# Binder design against a DUF4158 domain-containing protein from Actinomycetes

Target sequence: MVEYLGEQLDIEDVSCVKQYTERKPTAYQHAWEIRDAYAYHEYDDAEWGRKFRTFLHGRAWTHDEGLVALFNQAVGWMRRHRVLLPGVSVLARKVSEVRTAAEKRLHATVSRAAHRADATLPGDLVATLVTPEDARFSELERLRRPPTRTTGTAFARSLERADEIGAFQLGRVRLSQVPPNRLAALARYGLGSKAASLERAEEPKRTAMLTAVMRHLEAKAIDEALDLFQVLMATRLISTAKRATEKERLFTLPQLEKASRMLARGPSPRPHRVLTRRHSGAARVRCC

Starting binder: MSKDYKKLNLDDFTLEDWEKLLKLYEKYYSKSDNSQESKKELLEKIQKAVIEIFERQKKKKKK

A model of the two together, with the target as the first chain:
């Protein structure tokens, strides 16, 4: 902090910035002289204060950043626009306020979108947090589990999982005004949280997290089912062809060659391996 | 969409069954569209085909 204040003015002692906040005649007079000489704007200037707040609120909305990262962005902006820096505690408090406001806006925006899509949807989402009496895991935890094997049973479960998530019809939730990075971060936060913690969360945060989580899981479940299908298609077509009569084997040779080419597009030396990377591209199986 | 997949056995799939499923995957791949909507459409077609195969197998076992 001290170093960047000195760097901003090149020749000024950091103590001069603190003096500019005092209403002593000499300190005030020196502040005006420095501002005029270097074409700098005061932090509390009406026009530049508004421009700064517009930047900071916009940045906090579009980026999921920690407090320090957003603070550094604020400092960078003021340096670029020749705005005199306030005291460290003043700026830190403002950055914290803006960051908190952006989070509240995100939760409210996503929760309202869920309610507008279907008044019963928030309740249905919250119901996934309940662990049934005869189960070890909540419905949400069951839906979060990716396939861990390359078997017919795992494939059947992956199709069932996609159906269960699809039943929420999350395509109805209009989220176009929410920055994709913020929505993705909200989903990651909810996926990293225990069901009990999500259940105790205050509204609108709880519904917002569950909406983001379930929207993410819809896409992920589809991707994982298709990835598993690709592996099973190649391996099971080959094993089925080995059991077939000679005539049937000759009939399926083009399909076997095609399946081999599909697998060769990515590394797939072990078709029974669990998918090691999330991706929305062409279906591939990767070894860790 | 709420079909019971629990009794699905891929070992009972014939070569013809697998060829049908492969053709669905090829249609998706030939479009060169990696959109989530195309993936969802493909998966829905695969689900429908798998259910039809399972129902065919169930009828044979009842005989």
């Amino acid at each position: 902090m001290v170093e960047y204040l000195g760097e901003q003015l090149d020749i000024e002692d950091v103590s001069c910035v603190k003096q500019y906040t005092e209403r002593k005649p000499t300190a005030y007079q020196h502040a005006w002289e420095i501002r005029d000489a270097y074409a700098y704007h005061e932090y509390d200037d009406a026009e530049w204060g508004r421009k700064f707040r517009t930047f900071l609120h916009g940045r906090a909305w579009t980026h999921d950043e920690g407090l320090v990262a957003l603070f550094n962005q604020a400092v960078g902006w003021m340096r670029r626009h020749r705005v005199l820096l306030p005291g460290v505690s003043v700026l830190a408090r403002k950055v914290s306020e803006v960051r908190t406001a952006a989070e509240k806006r995100l939760h409210a925006t996503v929760s309202r979108a869920a309610h507008r899509a279907d008044a019963t949807l928030p309740g249905d989402l919250v119901a996934t947090l309940v662990t049934p009496e005869d189960a070890r895991f909540s419905e949400l935890e069951r839906l979060r589990r990716p396939p861990t094997r390359t078997t017919g049973t795992a494939f059947a479960r992956s199709l069932e999982r996609a159906d269960e998530i699809g039943a929420f019809q999350l395509g109805r939730v209009r989220l176009s005004q929410v920055p994709p990075n913020r929505l993705a971060a909200l989903a990651r936060y909810g996926l990293g949280s225990k069901a009990a913690s999500l259940e105790r969360a205050e509204e609108p945060k709880r519904t917002a997290m569950l909406t983001a989580v379930m929207r993410h899981l819809e896409a992920k479940a589809i991707d994982e089912a298709l990835d598993l299908f690709q592996v099973l298609m190649a391996t099971r077509l080959i094993s089925t062809a080995k059991r077939a009569t000679e005539k049937e084997r000759l009939f399926t040779l083009p399909q076997l060659e095609k399946a081999s080419r599909m697998l060769a597009r990515g590394p797939s030396p072990r078709p029974h391996r669990v998918l090691t990377r999330r991706h929305s591209g062409a279906a591939r199986v990767r070894c860790c | 969409m709420s079909k019971d997949y629990k009794k699905l056995n891929l070992d009972d799939f014939t070569l013809e069954d697998w060829e049908k499923l492969l053709k669905l995957y090829e249609k998706y791949y030939s479009k060169s569209d990696n959109s989530q909507e195309s993936k969802k459409e493909l998966l829905e077609k695969i689900q429908k085909a798998v259910i039809e195969i399972f129902e065919r197998q169930k009828k044979k076992k009842k005989k």

All structures and binding effects here are computed, and only experiments could confirm them.

## The two helices

True or false: E19M/Q36E strengthens predicted binding. The binder's E19, in helix 1, touches target F251 and Q255. Its Q36, in helix 2, hydrogen-bonds to the backbone of target A219.

Prediction: False; binding is essentially unchanged, so the starting design remains the running best. M19 touches only Q255, and E36 stays against A219 without the hydrogen bond, which seems dispensable.

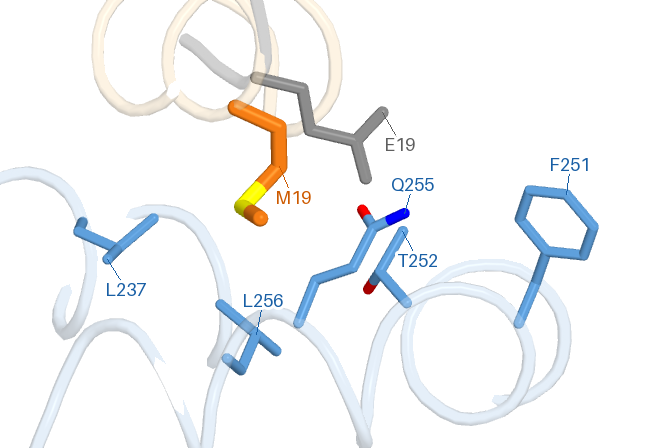
E19M near target F251 and Q255, with the old side chain gray, the new one orange and target residues blue. In every panel, a dashed line is a polar contact in that particular model; some don't hold up in repeat predictions, and the text doesn't count them.

Would ordering E19R/K40D give us a better binder? E19 lies against target F251 and Q255, while helix 2's K40 touches target I222 and forms a salt bridge with E218.

Prediction: No, a worse binder. R19 meets target F251 and T252, and D40 only grazes I222. Placing an acid near the target's acidic E218 may be the cost, though R19 could contribute.

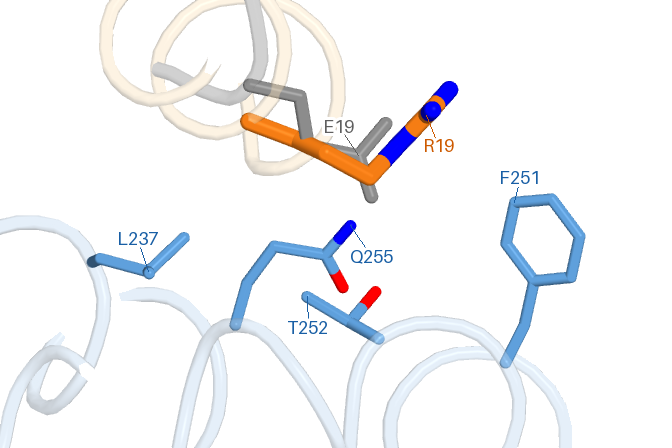
E19R beside target F251, T252 and Q255.

Assess whether Y25L/I46W damages binding. Helix 1's Y25 contacts target F229, Q230, M233 and M262 and hydrogen-bonds to Q230. Helix 2's I46 also rests on F229.

Prediction: It does; binding suffers badly. The binder adopts a different pose, with L25 against target F155, L159 and F229, and W46 against M233, A234, L237 and L263. Shrinking one side chain while enlarging the other probably spoils the fit around F229.

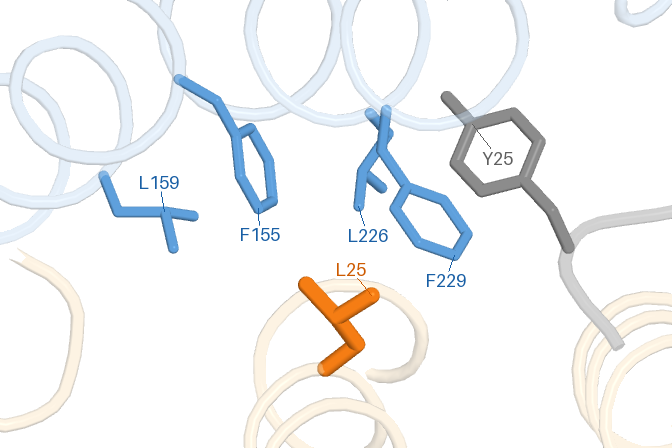
Y25L with target F155, L159, L226 and F229, the old binder overlaid on the new pose.

## The N-terminal loop and nearby helix contacts

True or false: L10F/L22M strengthens predicted binding. The binder's L10, in the loop, touches target G152, L232 and R236. L22, in helix 1, touches target M233 and Q255.

Prediction: True, binding improves, and this becomes the running best. F10 meets target G152 and F155, and its backbone hydrogen-bonds to R236. M22 keeps the leucine's partners and adds A259 and M262. An aromatic neighbor for F155 and methionine's flexible reach could both improve packing, but their effects are not separated.

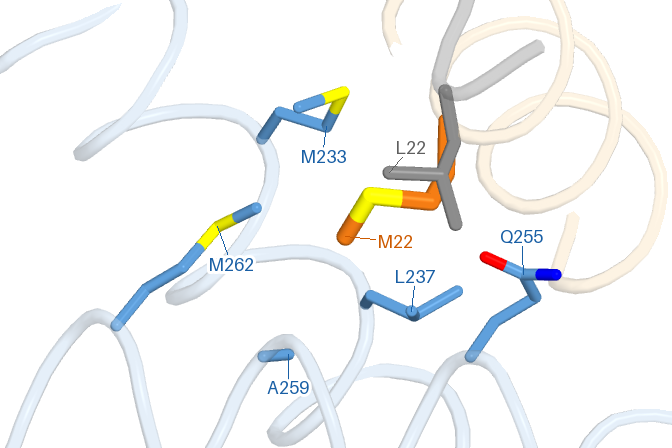
L22M among target M233, Q255, A259 and M262.

Would ordering Y5R/L15M give us a better binder? The loop's Y5 covers target A156, L159 and E160 and hydrogen-bonds to D163. Helix 1's L15 nestles among target L237, T240, A241, E248 and T252.

Prediction: No, a worse binder. R5 forms a salt bridge with D163 but gives up the other contacts, M15 loses E248, and binder F10 loses its F155 contact and hydrogen bond. An exposed charge pair may be poor compensation for lost packing.

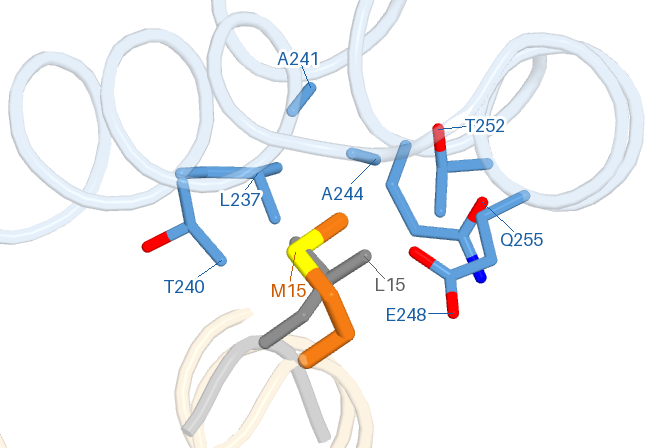
L15M beside target L237, T240, A241, E248 and T252.

Assess whether Y5V/Q47R damages binding. Y5 spans target A156, L159, E160 and D163, while helix 2's Q47 only brushes L159 and D163 in the running best.

Prediction: It doesn't; binding is stable, and the running best stands. V5 retains A156 and L159, and R47 lies against L159 while pairing with D163. Valine may preserve the nonpolar contacts that arginine lost at position 5, or R47 may offset a loss.

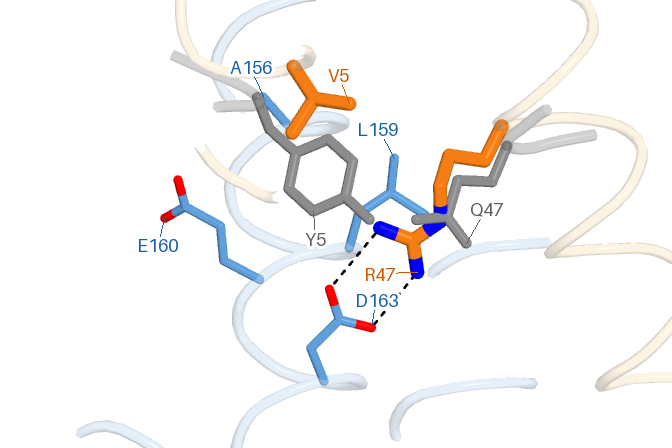
Y5V/Q47R with target A156, L159, E160 and D163.

## The hydrophobic face around target L226 and F229

True or false: L42D/L43N strengthens predicted binding. Both binder leucines sit in helix 2 and touch target L226, and L43 also reaches L159, I222 and A225.

Prediction: False; binding gets much weaker, and no reliable bound arrangement emerges. Aspartate and asparagine would have to shed water to lie on this greasy surface, probably with little to gain in return.

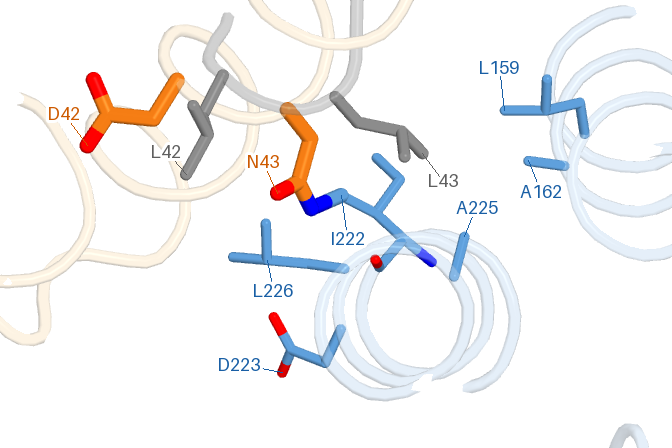
L42D/L43N with target L159, I222, A225 and L226.

Would ordering E19V/Y25W/I46V/Q47K give us a better binder? In the running best, E19 touches target T252 and Q255, and Y25 touches Q230 and M233. I46 meets target F155 and F229, and Q47 skims L159 and D163.

Prediction: Yes, a better binder, and all four edits carry forward. V19 keeps the same partners, W25 adds target L226 and F229, and V46 retains only F229. K47 lies along L159 and forms a salt bridge with D163. A larger ring at 25 with a smaller side chain at 46 reverses the earlier Y25L/I46W trade and plausibly fits better, although no single edit can claim the gain.

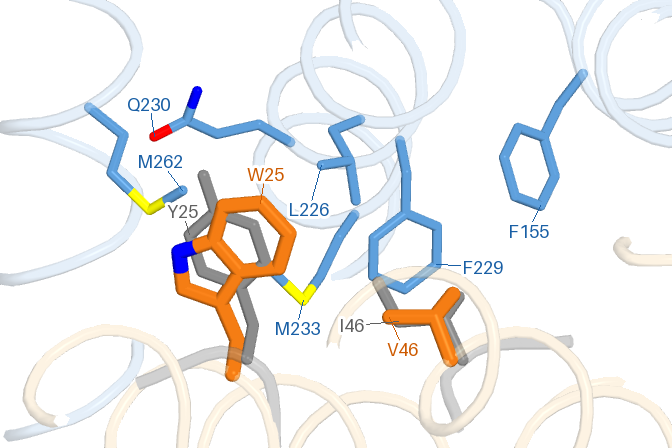
Y25W/I46V around target L226, F229, Q230 and M233.

## Surface charges and their hydrophobic neighbors

Assess whether D4K/K23D damages binding. The loop's D4 sits near the like-charged target E160, and helix 1's K23 makes only glancing contact with target Q255.

Prediction: It doesn't; binding is stable, and the running best is retained. K4 just brushes target D163, and D23 hydrogen-bonds to Q255. Water probably mutes both the relieved repulsion and the new bond.

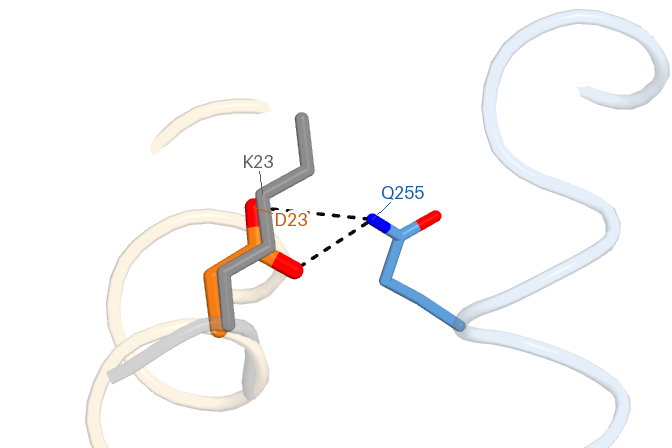
K23D beside target Q255.

True or false: L21V/L43V/V46Y/K47M strengthens predicted binding. The binder's L21, in helix 1, and V46 both touch target F229. L43 contacts target L159, I222, A225 and L226, and K47 touches L159 and pairs with D163.

Prediction: False; binding gets much weaker. V21 and Y46 still meet F229, with V21 adding M233, while M47 shifts to target F155. V43 keeps only L226, which binder L42 no longer touches. Valine may be too short at 43, and tyrosine may crowd position 46, as tryptophan perhaps did.

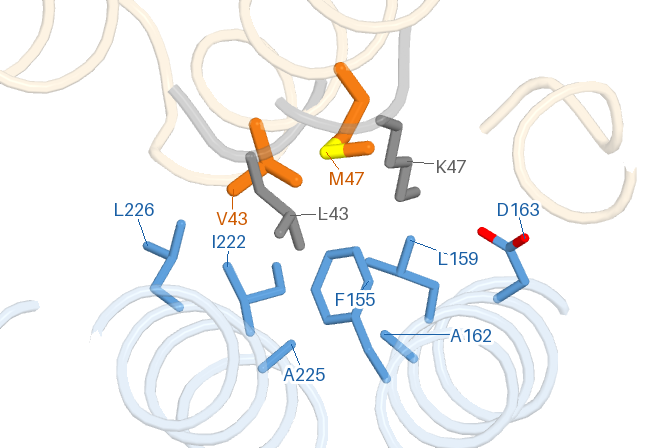
L43V/K47M with target F155, L159, D163, I222, A225 and L226.

Would ordering K23D/K63Q give us a better binder? K23 lightly touches target Q255, and K63, at the binder's C-terminus, has no lasting target contact.

Prediction: No, an equivalent binder, so neither edit is kept. D23 again hydrogen-bonds to Q255, and Q63 also lacks a steady partner. That hydrogen bond appears to add little.

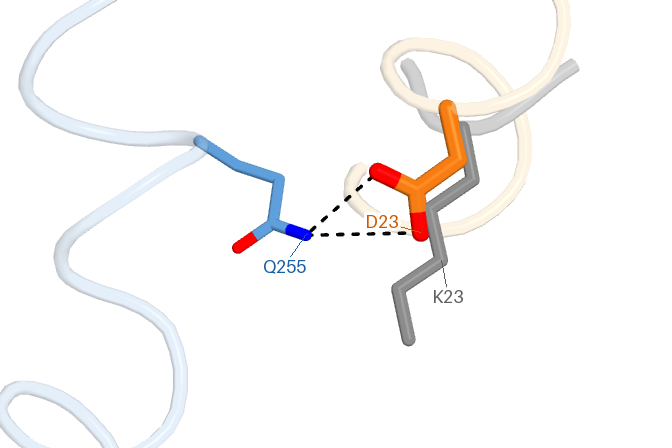
K23D next to target Q255.

## The edges of the interface

Assess whether K6L/E16R/Q36Y/L43Y damages binding. The loop's K6 touches target E160, and helix 1's E16 has no regular partner. Q36 rests on target A219, and L43 contacts L159, I222, A225 and L226.

Prediction: It doesn't; binding is stable, and the running best is unchanged. L6 only skims the target, and R16 remains unengaged. Y36 adds target I222 and a hydrogen bond to E218. Y43 keeps all the leucine's partners, adds A162 and hydrogen-bonds to D163. Position 43 thus seems to accept a larger side chain that still covers the hydrophobic patch.

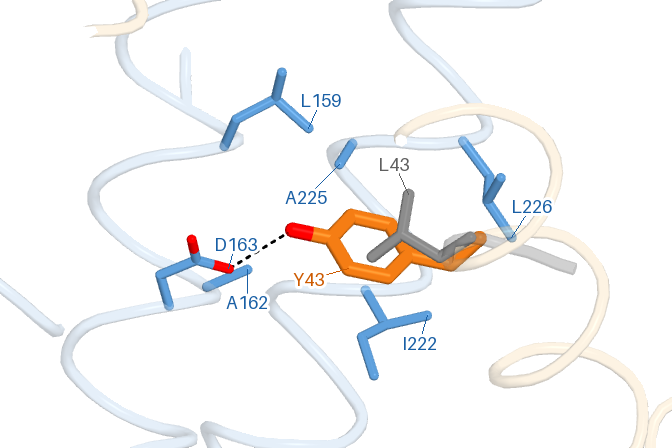
L43Y among target L159, A162, D163, I222, A225 and L226.

True or false: D11V/K23E/Q36L/K47L strengthens predicted binding. The loop's D11 forms a salt bridge with target R236, and K47 forms one with target D163. K23 grazes target Q255, and Q36 touches A219.

Prediction: False; binding is essentially unchanged, and the edits are dropped. Both salt bridges disappear, with V11 and L47 only brushing the target. E23 hydrogen-bonds to Q255, and L36 spreads across target E218, A219 and I222. Either the bridges matter little or the new contacts compensate.

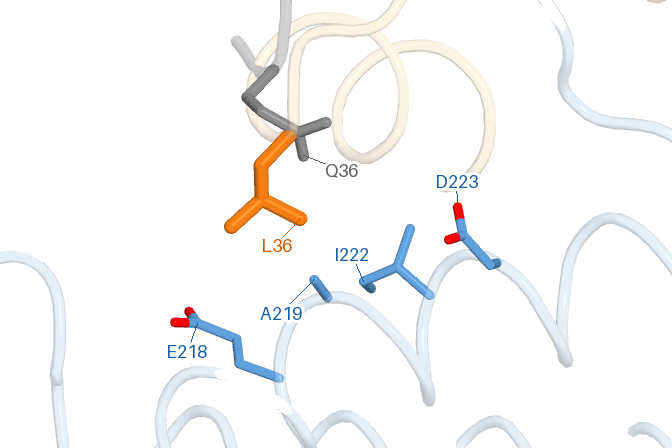
Q36L beside target E218, A219 and I222.

Would ordering just Q36L/K47L give us a better binder? Q36 touches target A219, while K47 lies against target L159 and pairs with D163.

Prediction: No, an equivalent binder, leaving the running best in place. L36 again reaches E218 and I222, and L47 hardly meets L159. The matching result suggests that D11V/K23E has little net effect.

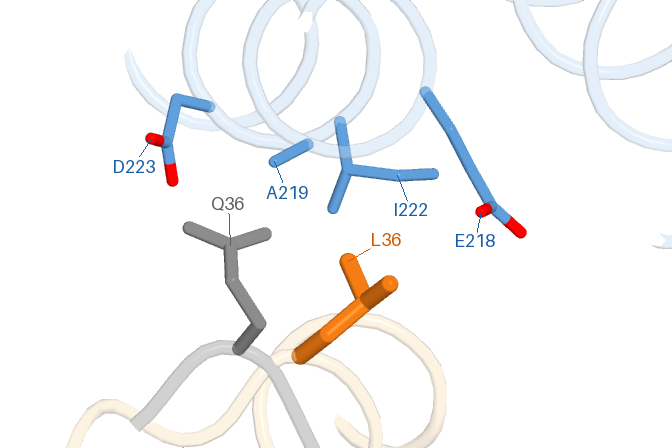
Q36L with target E218, A219, I222 and D223.

Assess whether D11E/K40L damages binding. D11 pairs with target R236, and K40 touches target I222 but has no salt bridge to E218 in the running best.

Prediction: It doesn't; binding is stable, and the running best holds. E11 only grazes R236, while L40 keeps the I222 contact. Position 40 apparently needs no positive charge, so the earlier E19R/K40D setback more likely reflects the added acid or R19.

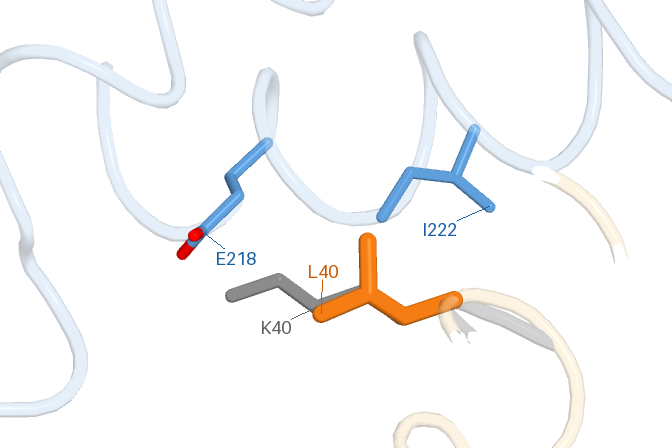
K40L near target E218 and I222.

## What this target wants

The best design overall carries L10F/E19V/L22M/Y25W/I46V/Q47K. It is predicted to bind far better than the start, and its modelled interface is confident.

Final binder: MSKDYKKLNFDDFTLEDWVKLMKLWEKYYSKSDNSQESKKELLEKVKKAVIEIFERQKKKKKK

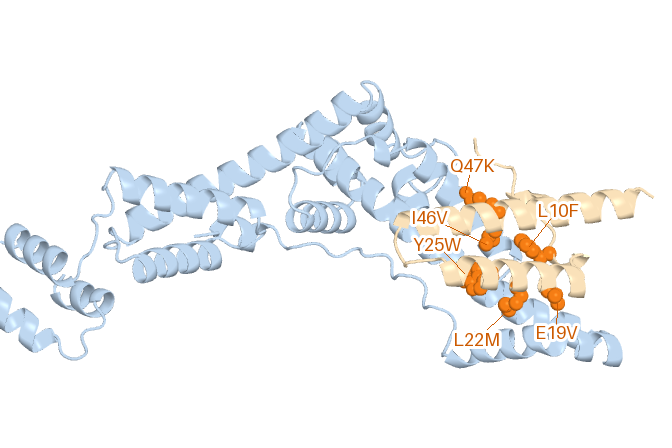
The whole final complex, with the target pale blue, the binder pale orange and side chains that differ from the start as orange spheres.

The predictions favor broad hydrophobic coverage. On binder helix 1, that means tryptophan at 25 against target L226, F229 and M233, and methionine at 22 reaching A259 and M262. L15, W18 and L21 extend the contact surface, although W18 is never varied. In the loop, they favor phenylalanine at 10 near target F155 and a side chain at 5 that covers A156 and L159. On helix 2, they favor leucine at 42, leucine or tyrosine at 43 and a compact hydrophobic residue at 46.

The designs predicted to suffer most shrink position 25 or 43, put a large ring at 46, or make 42 and 43 polar. An acid at 40 and arginine at 5 also warrant caution. Polar contacts from binder positions 11, 23, 36 and 47 look negotiable. Because every design combines edits, these preferences remain inferences about side chains acting together.